# Reading a minibinder interface on the OXR1 TLDc domain

A phenylalanine on a strand, just past a glycine-rich loop, marks this site on the TLDc domain of human oxidation resistance protein 1 (OXR1). Other aromatic side chains and several charged ones surround it.

Target sequence: ELLLPDQIEKLTKHLPPRTIGYPWTLVYGTGKHGTSLKTLYRTMTGLDTPVLMVIKDSDGQVFGALASEPLKVSDGFYGTGETFVFTFCPEFEVFKWTGDNMFFIKGDMDSLAFGGGGGEFALWLDGDLYHGRSHSCKTFGNRTLSKKEDFFIQDIEIWAFE

Starting minibinder, 75 residues: MSRVLGVDLDKIKDAGRMRRLFRELAEEGSEEAIRLLKRAYRWAMVMLPREFRAEIRAGFREALAEAERRARARQ

Co-folded model of the target and the binder:
């Protein structure tokens, strides 16, 4: 429910081909499951599809990432070039893999990151899903995804394609 | 001291060097240095091997406390 029908239509055009024809299934929502990265990882159990993470910050900005696979705690970066980050702030834009590096996704018990390089991440979320950061990075060639580099999380939804 | 603000975080690969950076930033103490201290911490916790986390967390906590002490002393 974070995405309007128009926004869903825009994002659908950029989803990996292997998701085409599958319904969107909500697998995690902070309103339903609480604000915990540990709980978020637990809801990924049994999934093997790409997942779409949608974030709404406290100022109402909507942005996020398409992960090539379910989110997990990992020893290093994982994922593929299907991974992208996106924003609707101030207008819709998708930032695909640049080919510069392979820092797609890194999951920990107390943080989750997408994209990296030069000391910054395209998207970084804390373990309580309370505070996040976004900055340009070499992985996606993105701009800051929210209005500000530091944002507070109002709500998160994760959608699978099964 | 001001040279520490130009550090290339991509080149710091171990906890000892990261903790030294934290101390130097706390000694510098400017708003810019404290922003970089927090950035370096987030970077280290994502990028460095997981076994370094306790050291990095302890070093960060110490550096923030030192920066706060120095800020109060300047007032």
């Amino acid at each position: 429910e974070l995405l309007l029908p128009d926004q869903i239509e825009k994002l659908t055009k950029h989803l990996p081909p292997r998701t085409i024809g599958y319904p969107w299934t909500l697998v995690y929502g902070t309103g339903k499951h609480g604000t915990s990265l540990k709980t978020l990882y637990r809801t990924m159990t049994g999934l093997d599809t790409p997942v779409l993470m949608v974030i709404k910050d406290s100022d109402g900005q909507v942005f996020g990432a398409l992960a090539s696979e379910p989110l997990k705690v990992s020893d290093g970066f994982y994922g593929t070039g299907e991974t992208f980050v996106f924003t609707f702030c101030p207008e819709f834009e998708v930032f695909k893999w640049t080919g510069d590096n392979m820092f797609f996704i890194k999951g920990d018990m107390d943080s989750l990151a997408f994209g990296g390089g030069g000391g910054e991440f395209a998207l970084w979320l804390d373990g309580d899903l309370y505070h996040g950061r976004s900055h340009s990075c070499k992985t996606f060639g993105n701009r800051t995804l929210s209005k500000k580099e530091d944002f507070f999380i109002q709500d998160i939804e994760i959608w699978a394609f099964e | 001291m001001s040279r520490v603000l130009g550090v290339d975080l991509d080149k710091i690969k171990d906890a000892g060097r990261m903790r030294r950076l934290f101390r130097e930033l706390a000694e510098e103490g400017s708003e810019e240095a404290i922003r970089l201290l927090k950035r370096a911490y987030r970077w280290a916790m994502v990028m460095l091997p997981r076994e370094f986390r306790a050291e990095i967390r302890a070093g960060f906590r110490e550096a923030l406390a030192e920066a706060e002490r120095r800020a109060r002393a300047r007032q």

All structures and outcomes here are predictions, with no affinity measurements behind them.

Binder helix 2 lays Trp43, Val46 and Met47 against the patch formed by target Phe77, Phe103 and Phe121. Binder Leu9, Asp10 and Arg39 meet the target's glycine loop, Gly117 to Gly119, while helix 3 offers arginines to target Asp75, Asp108 and Asp110. Mutations are always in the binder, and each variant is compared with the parent sequence, the best design so far.

## The binder's helices and the acidic edge

Met18 to Ile, Arg35 to Ser and Met45 to Lys are together predicted to be deleterious. Only position 45 reaches the target, grazing Asp108 and Asp110 as methionine and just Asp108 as lysine. The binder shifts, and its Arg39 loses a salt bridge to target Glu120 and a hydrogen bond to the Gly119 backbone. No single mutation can be blamed.

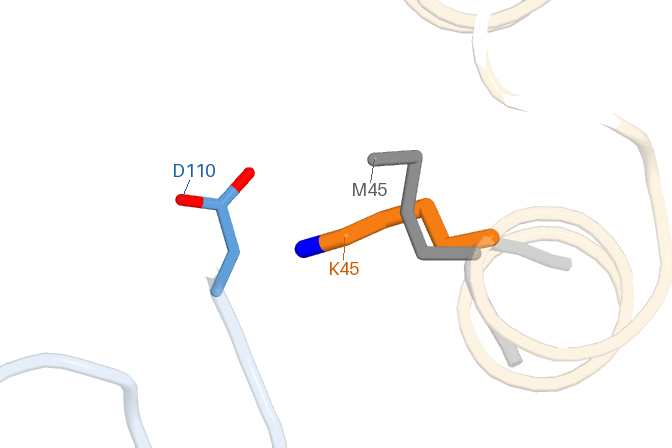
Met45 to Lys near target Asp110, with the old side chain gray, the new one orange and the target blue. Throughout, dashed lines are the polar contacts of just the one model drawn; the discussion ignores those that don't recur across predictions.

Arg20 to Glu with Leu25 to Ala is predicted to be slightly beneficial, and both carry forward. Neither helix 1 position holds a contact with the target, so the interface does not explain the gain.

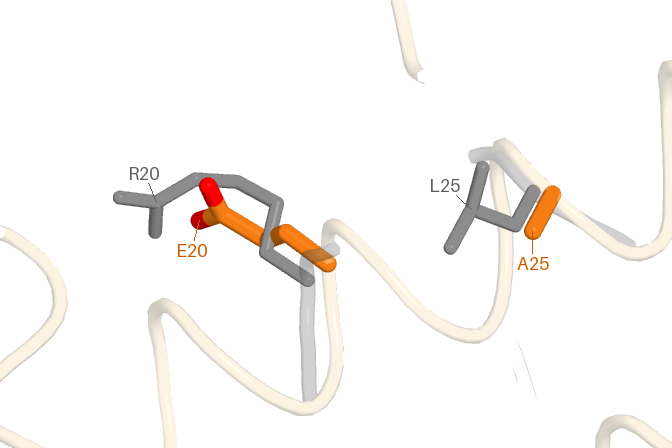
Arg20 to Glu and Leu25 to Ala.

In helix 3, Arg53 to Lys with Ile56 to Leu is predicted to be beneficial and becomes the parent sequence. Lysine keeps the salt bridge to target Asp108, adds one to Asp110 and, in this model, avoids the like charge of target Lys106. Charge placement may help, but so may Leu56, which stays off the target.

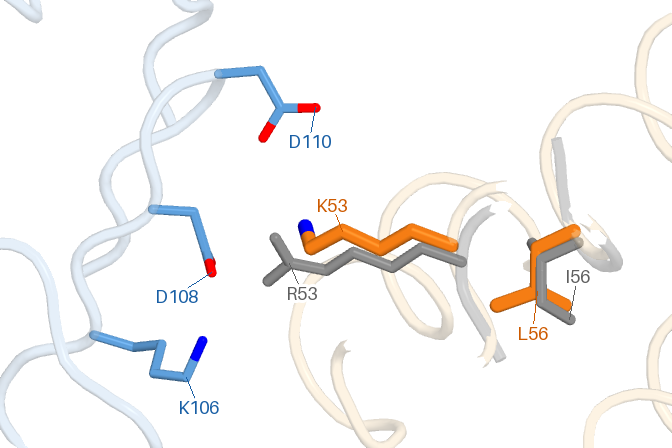
Arg53 to Lys and Ile56 to Leu, with target Lys106, Asp108 and Asp110.

Combining Arg19 to Lys, Phe60 to Tyr and Ala71 to Val is predicted to be beneficial, and all are kept. None engages the target before or after, so any effect presumably runs through the binder's own fold.

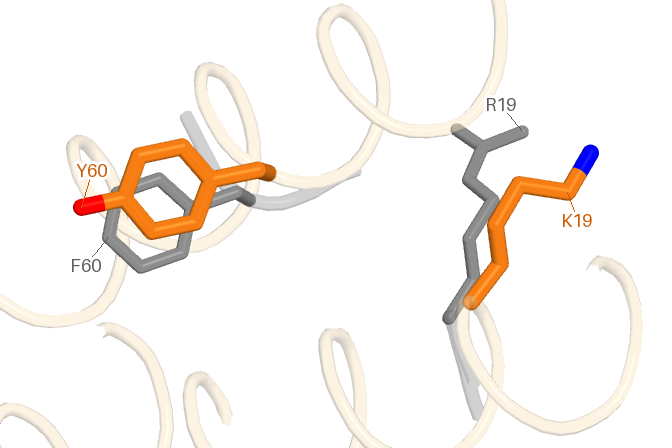
Arg19 to Lys and Phe60 to Tyr.

## The helix 2 face and its surroundings

Trp43 to Gln with Met47 to Val is predicted to be strongly deleterious. In the parent sequence, Trp43 rests against target Gly117, Gly119 and Phe121, and Met47 against Phe77 and Phe103. The variant cannot be placed reliably, plausibly because these smaller side chains cover less of that surface.

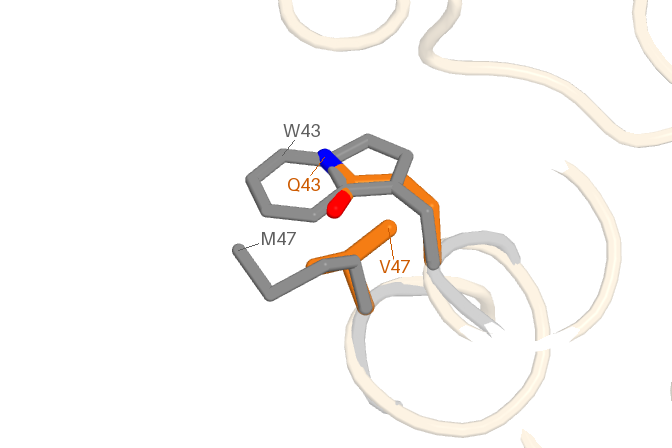
Trp43 to Gln and Met47 to Val, with the old binder superimposed on the new pose.

The pair Arg39 to Glu and Arg42 to Tyr is also predicted to be strongly deleterious, leaving no dependable binding mode. Arg39 normally hydrogen-bonds to the target's Gly118 backbone and pairs with Glu120, while Arg42 lies against target Trp124 and Arg133. A glutamate facing Glu120 would probably be repelled, though the tyrosine may contribute too.

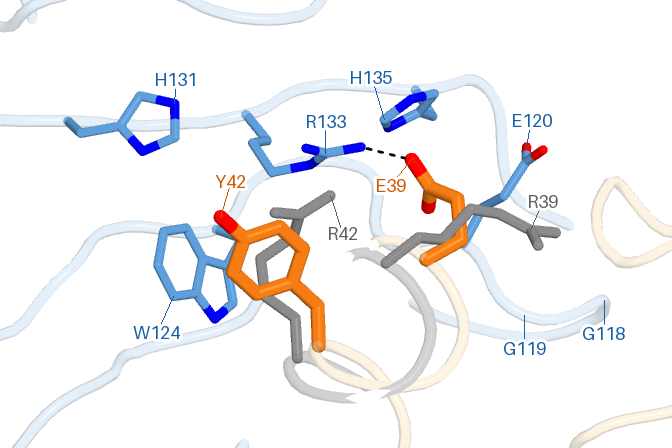
Arg39 to Glu and Arg42 to Tyr, with target Gly118, Glu120, Trp124 and Arg133.

For Trp43 to Asn with Arg50 to His, the predicted effect is strongly deleterious. Asn43 hydrogen-bonds to the target's Gly119 backbone but gives up Gly117 and Phe121. In helix 3, His50 still touches target Asp75, but trades that salt bridge for hydrogen bonds to target Asp108 and the backbone of target Ser74. Binder Arg42 also leaves target Trp124. The new polar contacts seem a poor exchange for aromatic packing and a charge pair.

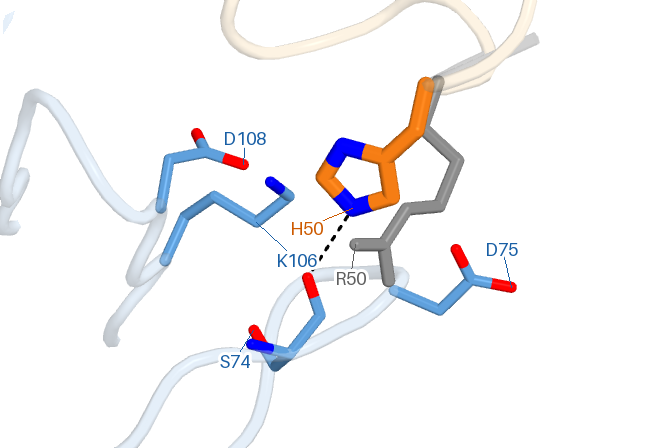
Arg50 to His among target Ser74, Asp75, Lys106 and Asp108.

A variant with Glu20 to Arg, Ala54 to Glu and Val71 to Ala is predicted to be neutral, so the parent sequence stands. None of these positions contacts the target steadily. Undoing two accepted mutations without evident cost suggests that neither is essential.

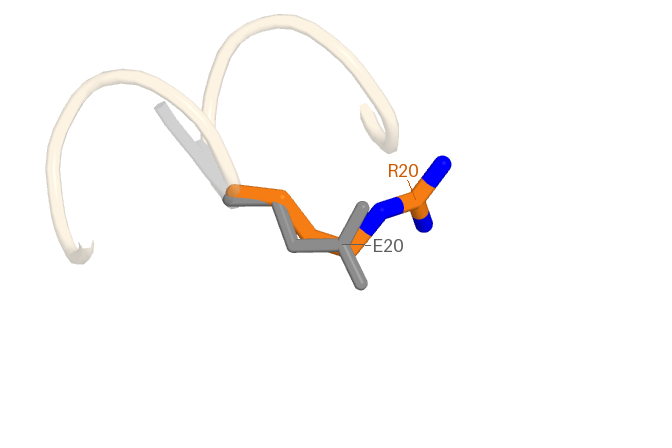
Glu20 to Arg.

Together, Leu9 to Asn, Trp43 to Asn and Arg57 to Tyr are predicted to be strongly deleterious, and the binder's position becomes uncertain. They remove the leucine on target Gly119, the indole spanning the glycine loop and Phe121, and the charge paired with target Asp110. Any of these losses could matter.

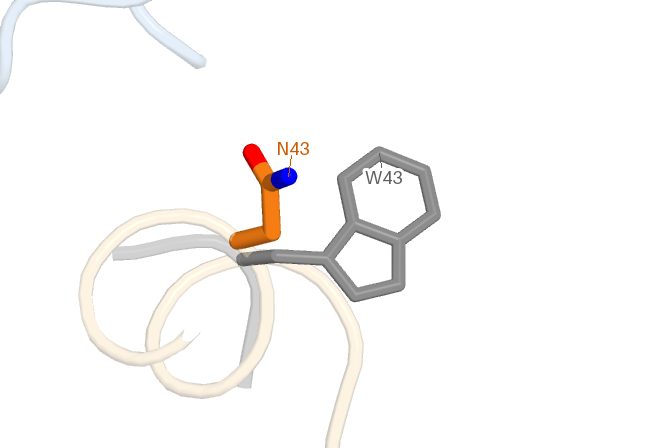
Trp43 to Asn, with the old binder superimposed on the new pose.

## The glycine loop and the Lys106 strand

Asp10 to Glu with Gly59 to Leu is predicted to be deleterious. In the binder's loop, the longer glutamate keeps the hydrogen bond to the target's Gly118 backbone, packs against Gly117 and Gly118, and forms a salt bridge with target Lys138. These gains do not explain the result. Leu59, off the target, may instead crowd the binder's fold.

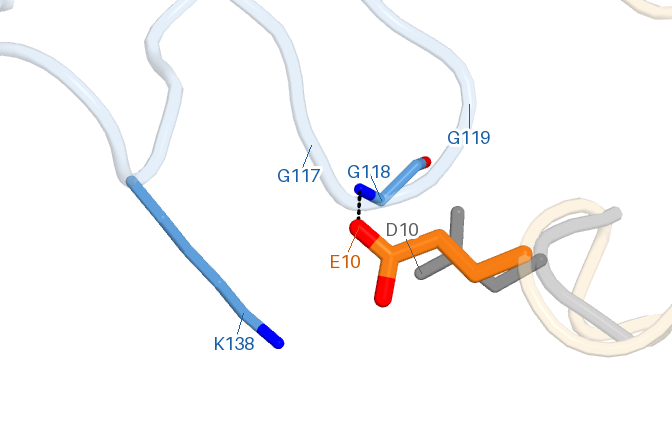
Asp10 to Glu beside target Gly117, Gly118, Gly119 and Lys138.

Changing Val46 to Met and Lys53 to Arg is predicted to be strongly deleterious. Valine sits among target Phe77, Lys106 and Phe121, whereas methionine loses Phe77 and extends to Ser111, Leu112 and Ala113. Arg53 keeps the bridge to target Asp108 but lies near the positive Lys106. The longer side chain at 46 may fit poorly despite touching more, although its effect is not isolated.

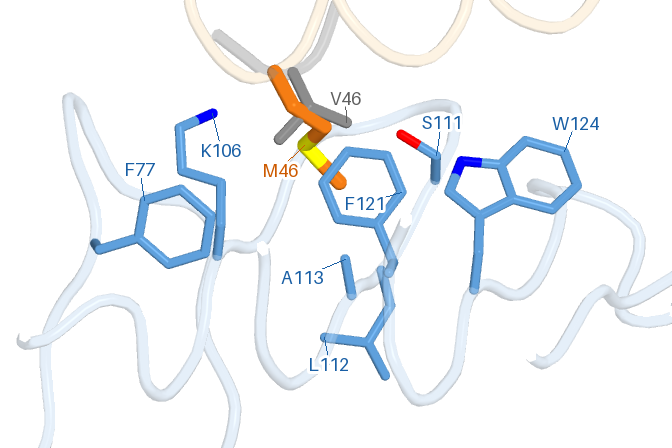
Val46 to Met among target Phe77, Lys106, Ser111, Leu112, Ala113 and Phe121.

Asp10 to Glu, now with Lys19 to Arg, is predicted to be beneficial, and both enter the parent sequence. Glu10 again adds packing against target Gly117 and Gly118 while holding the backbone hydrogen bond, and position 19 remains off the target. Glycines leave their backbone accessible, which may suit the longer side chain. The contrast also casts suspicion on Leu59 in the earlier pairing.

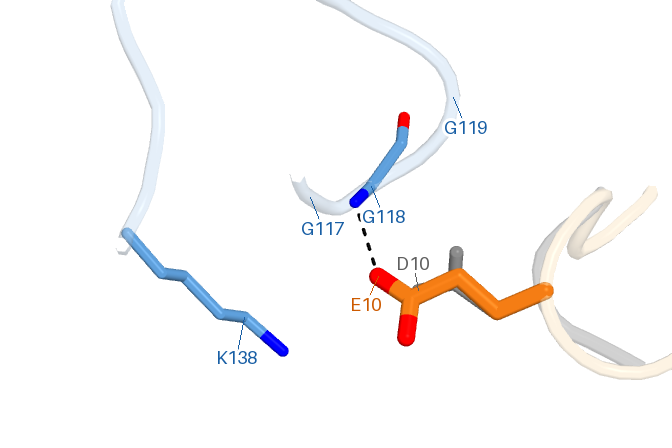
Asp10 to Glu with target Gly117, Gly118, Gly119 and Lys138.

Lys53 to Arg with Gly59 to Ala is predicted to be neutral and is not kept. Here either basic residue pairs with target Asp108 and sits near Lys106, while Ala59 makes no lasting contact. Arginine thus looks acceptable at 53, which points to Met46 as the likelier cause of the earlier large loss.

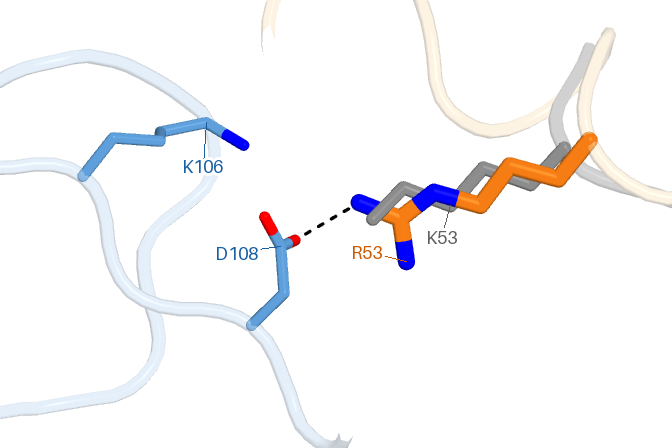
Lys53 to Arg beside target Lys106 and Asp108.

The prediction for Arg35 to Ser with Ala58 to Glu is neutral, leaving the parent sequence unchanged. Neither position engages the target. Binder Arg39 loses its salt bridge to target Glu120, so that pairing alone appears dispensable.

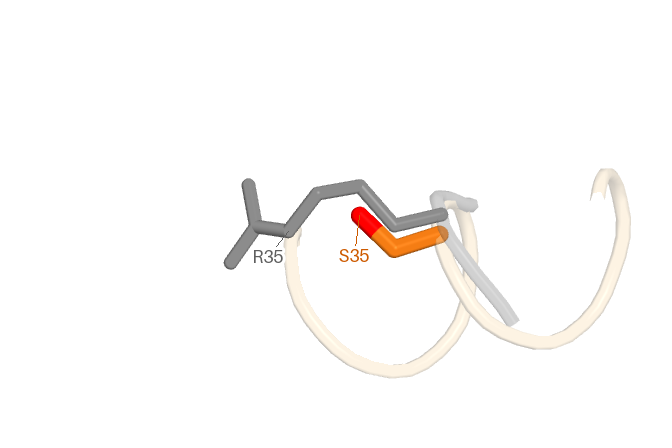
Arg35 to Ser.

## Around Phe121

Trp43 to His with Val46 to Met is predicted to be strongly deleterious, and no trustworthy arrangement emerges. Histidine offers a smaller ring to the target's glycine loop and Phe121. Methionine replaces a compact valine that nestles against target Phe77, Ala113 and Phe121 and hydrogen-bonds through its backbone to Lys106. Both mutations could spoil the fit.

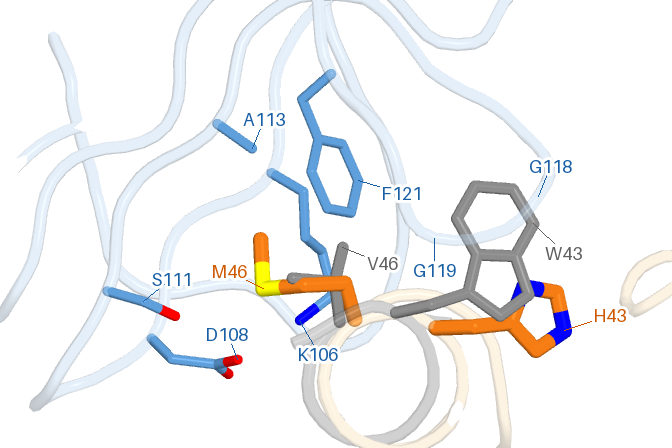
Trp43 to His and Val46 to Met, with target Lys106, Ala113, Gly119 and Phe121.

Mutating Glu10 to Tyr and Trp43 to Ser is likewise predicted to be strongly deleterious. Both original residues lie against the target's glycine loop, and the variant's placement is unreliable. Serine is probably too small to reach both that loop and target Phe121, while the tyrosine's share is unknown.

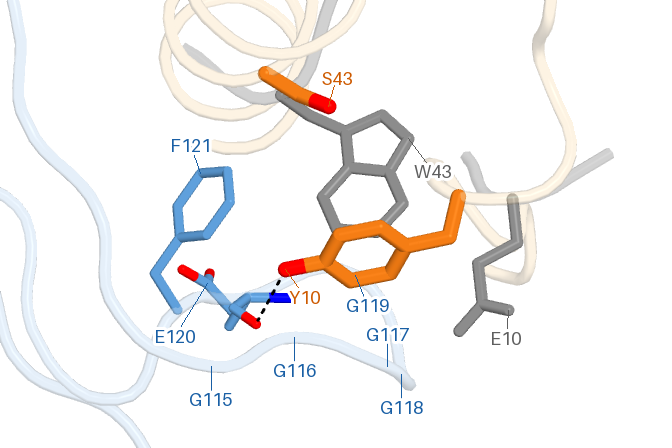
Glu10 to Tyr and Trp43 to Ser along target Gly115 to Phe121.

Arg42 to Val with Met47 to Trp is predicted to be neutral and is not carried forward. Val42 keeps target Trp124 and Arg133, reaches Phe121 and removes the like charge beside Arg133. Trp47 keeps target Phe77 and Phe103 and also meets Phe121. Meanwhile, binder Leu9, Glu10 and Arg39 each give up some contact with the glycine loop, so gains and losses may cancel.

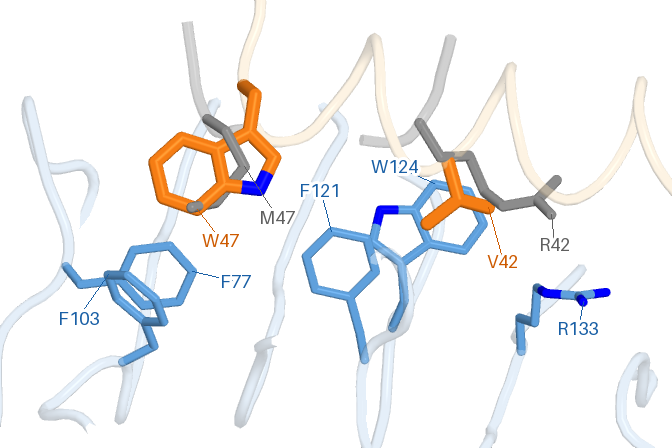
Arg42 to Val and Met47 to Trp, with target Phe77, Phe103, Phe121, Trp124 and Arg133.

With Arg39 to Gln and Val46 to Tyr, the predicted effect is strongly deleterious and the complex is poorly defined. Glutamine lacks arginine's charge and reach toward target Glu120 and Gly118. Tyrosine is probably too bulky for valine's place between target Phe77 and Phe121.

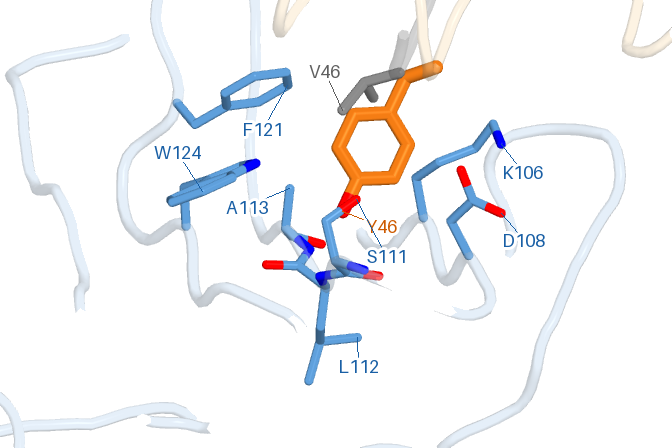
Val46 to Tyr near target Lys106, Ala113, Phe121 and Trp124.

Val46 to Tyr with Arg57 to His is predicted to be strongly deleterious too, again without a credible placement. Besides altering valine's seat, it removes the arginine paired with target Asp110. Tyr46 faring badly with different partners supports a size limit there, without proving one.

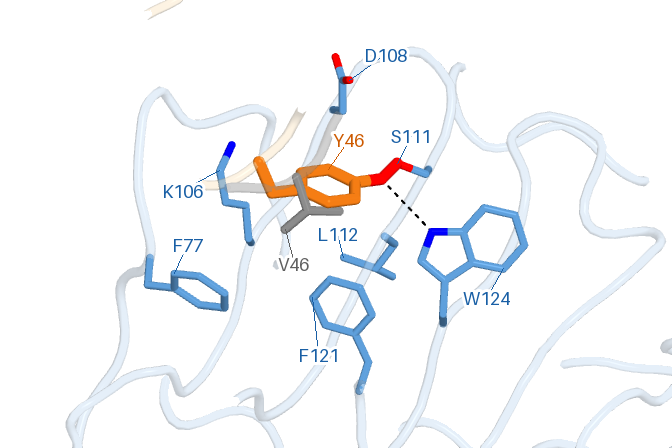
Val46 to Tyr near target Phe77, Lys106, Ser111 and Phe121.

## The whole interface

The best design is the parent sequence established by Asp10 to Glu with Lys19 to Arg, and it is predicted to be far better than the start. Its net mutations are Asp10 to Glu, Arg20 to Glu, Leu25 to Ala, Arg53 to Lys, Ile56 to Leu, Phe60 to Tyr and Ala71 to Val. Only positions 10 and 53 among these belong to its confidently modelled interface.

Final sequence: MSRVLGVDLEKIKDAGRMRELFREAAEEGSEEAIRLLKRAYRWAMVMLPREFKAELRAGYREALAEAERRVRARQ

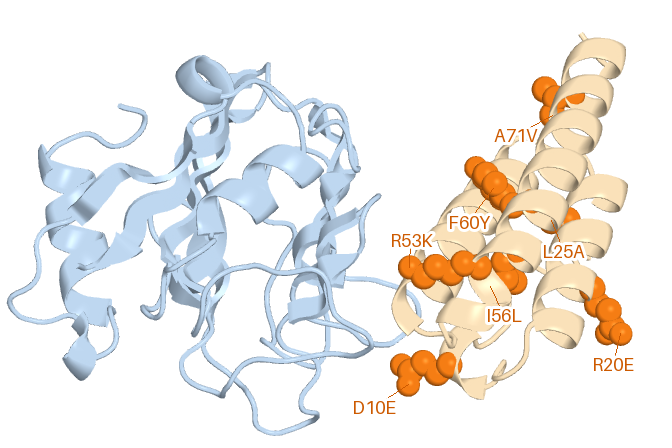
The final complex, with the target pale blue, the binder pale orange and side chains that differ from the start as orange spheres.

The predictions favor a hydrophobic center on binder helix 2: tryptophan at 43 across the target's glycine loop and Phe121, compact valine at 46, and methionine or possibly tryptophan at 47 against target Phe77 and Phe103. Position 42, over target Trp124, seems to accept arginine or valine.

Around that center, they favor binder Leu9, Glu10 and Arg39 along the glycine loop, and positive side chains at 50, 53 and 57 facing target Asp75, Asp108 and Asp110. They disfavor variants with smaller polar residues at 43, larger ones at 46, a lost positive charge at 39, 50 or 57, and perhaps bulk at 59. Because the mutations always come in groups, each of these preferences remains an inference.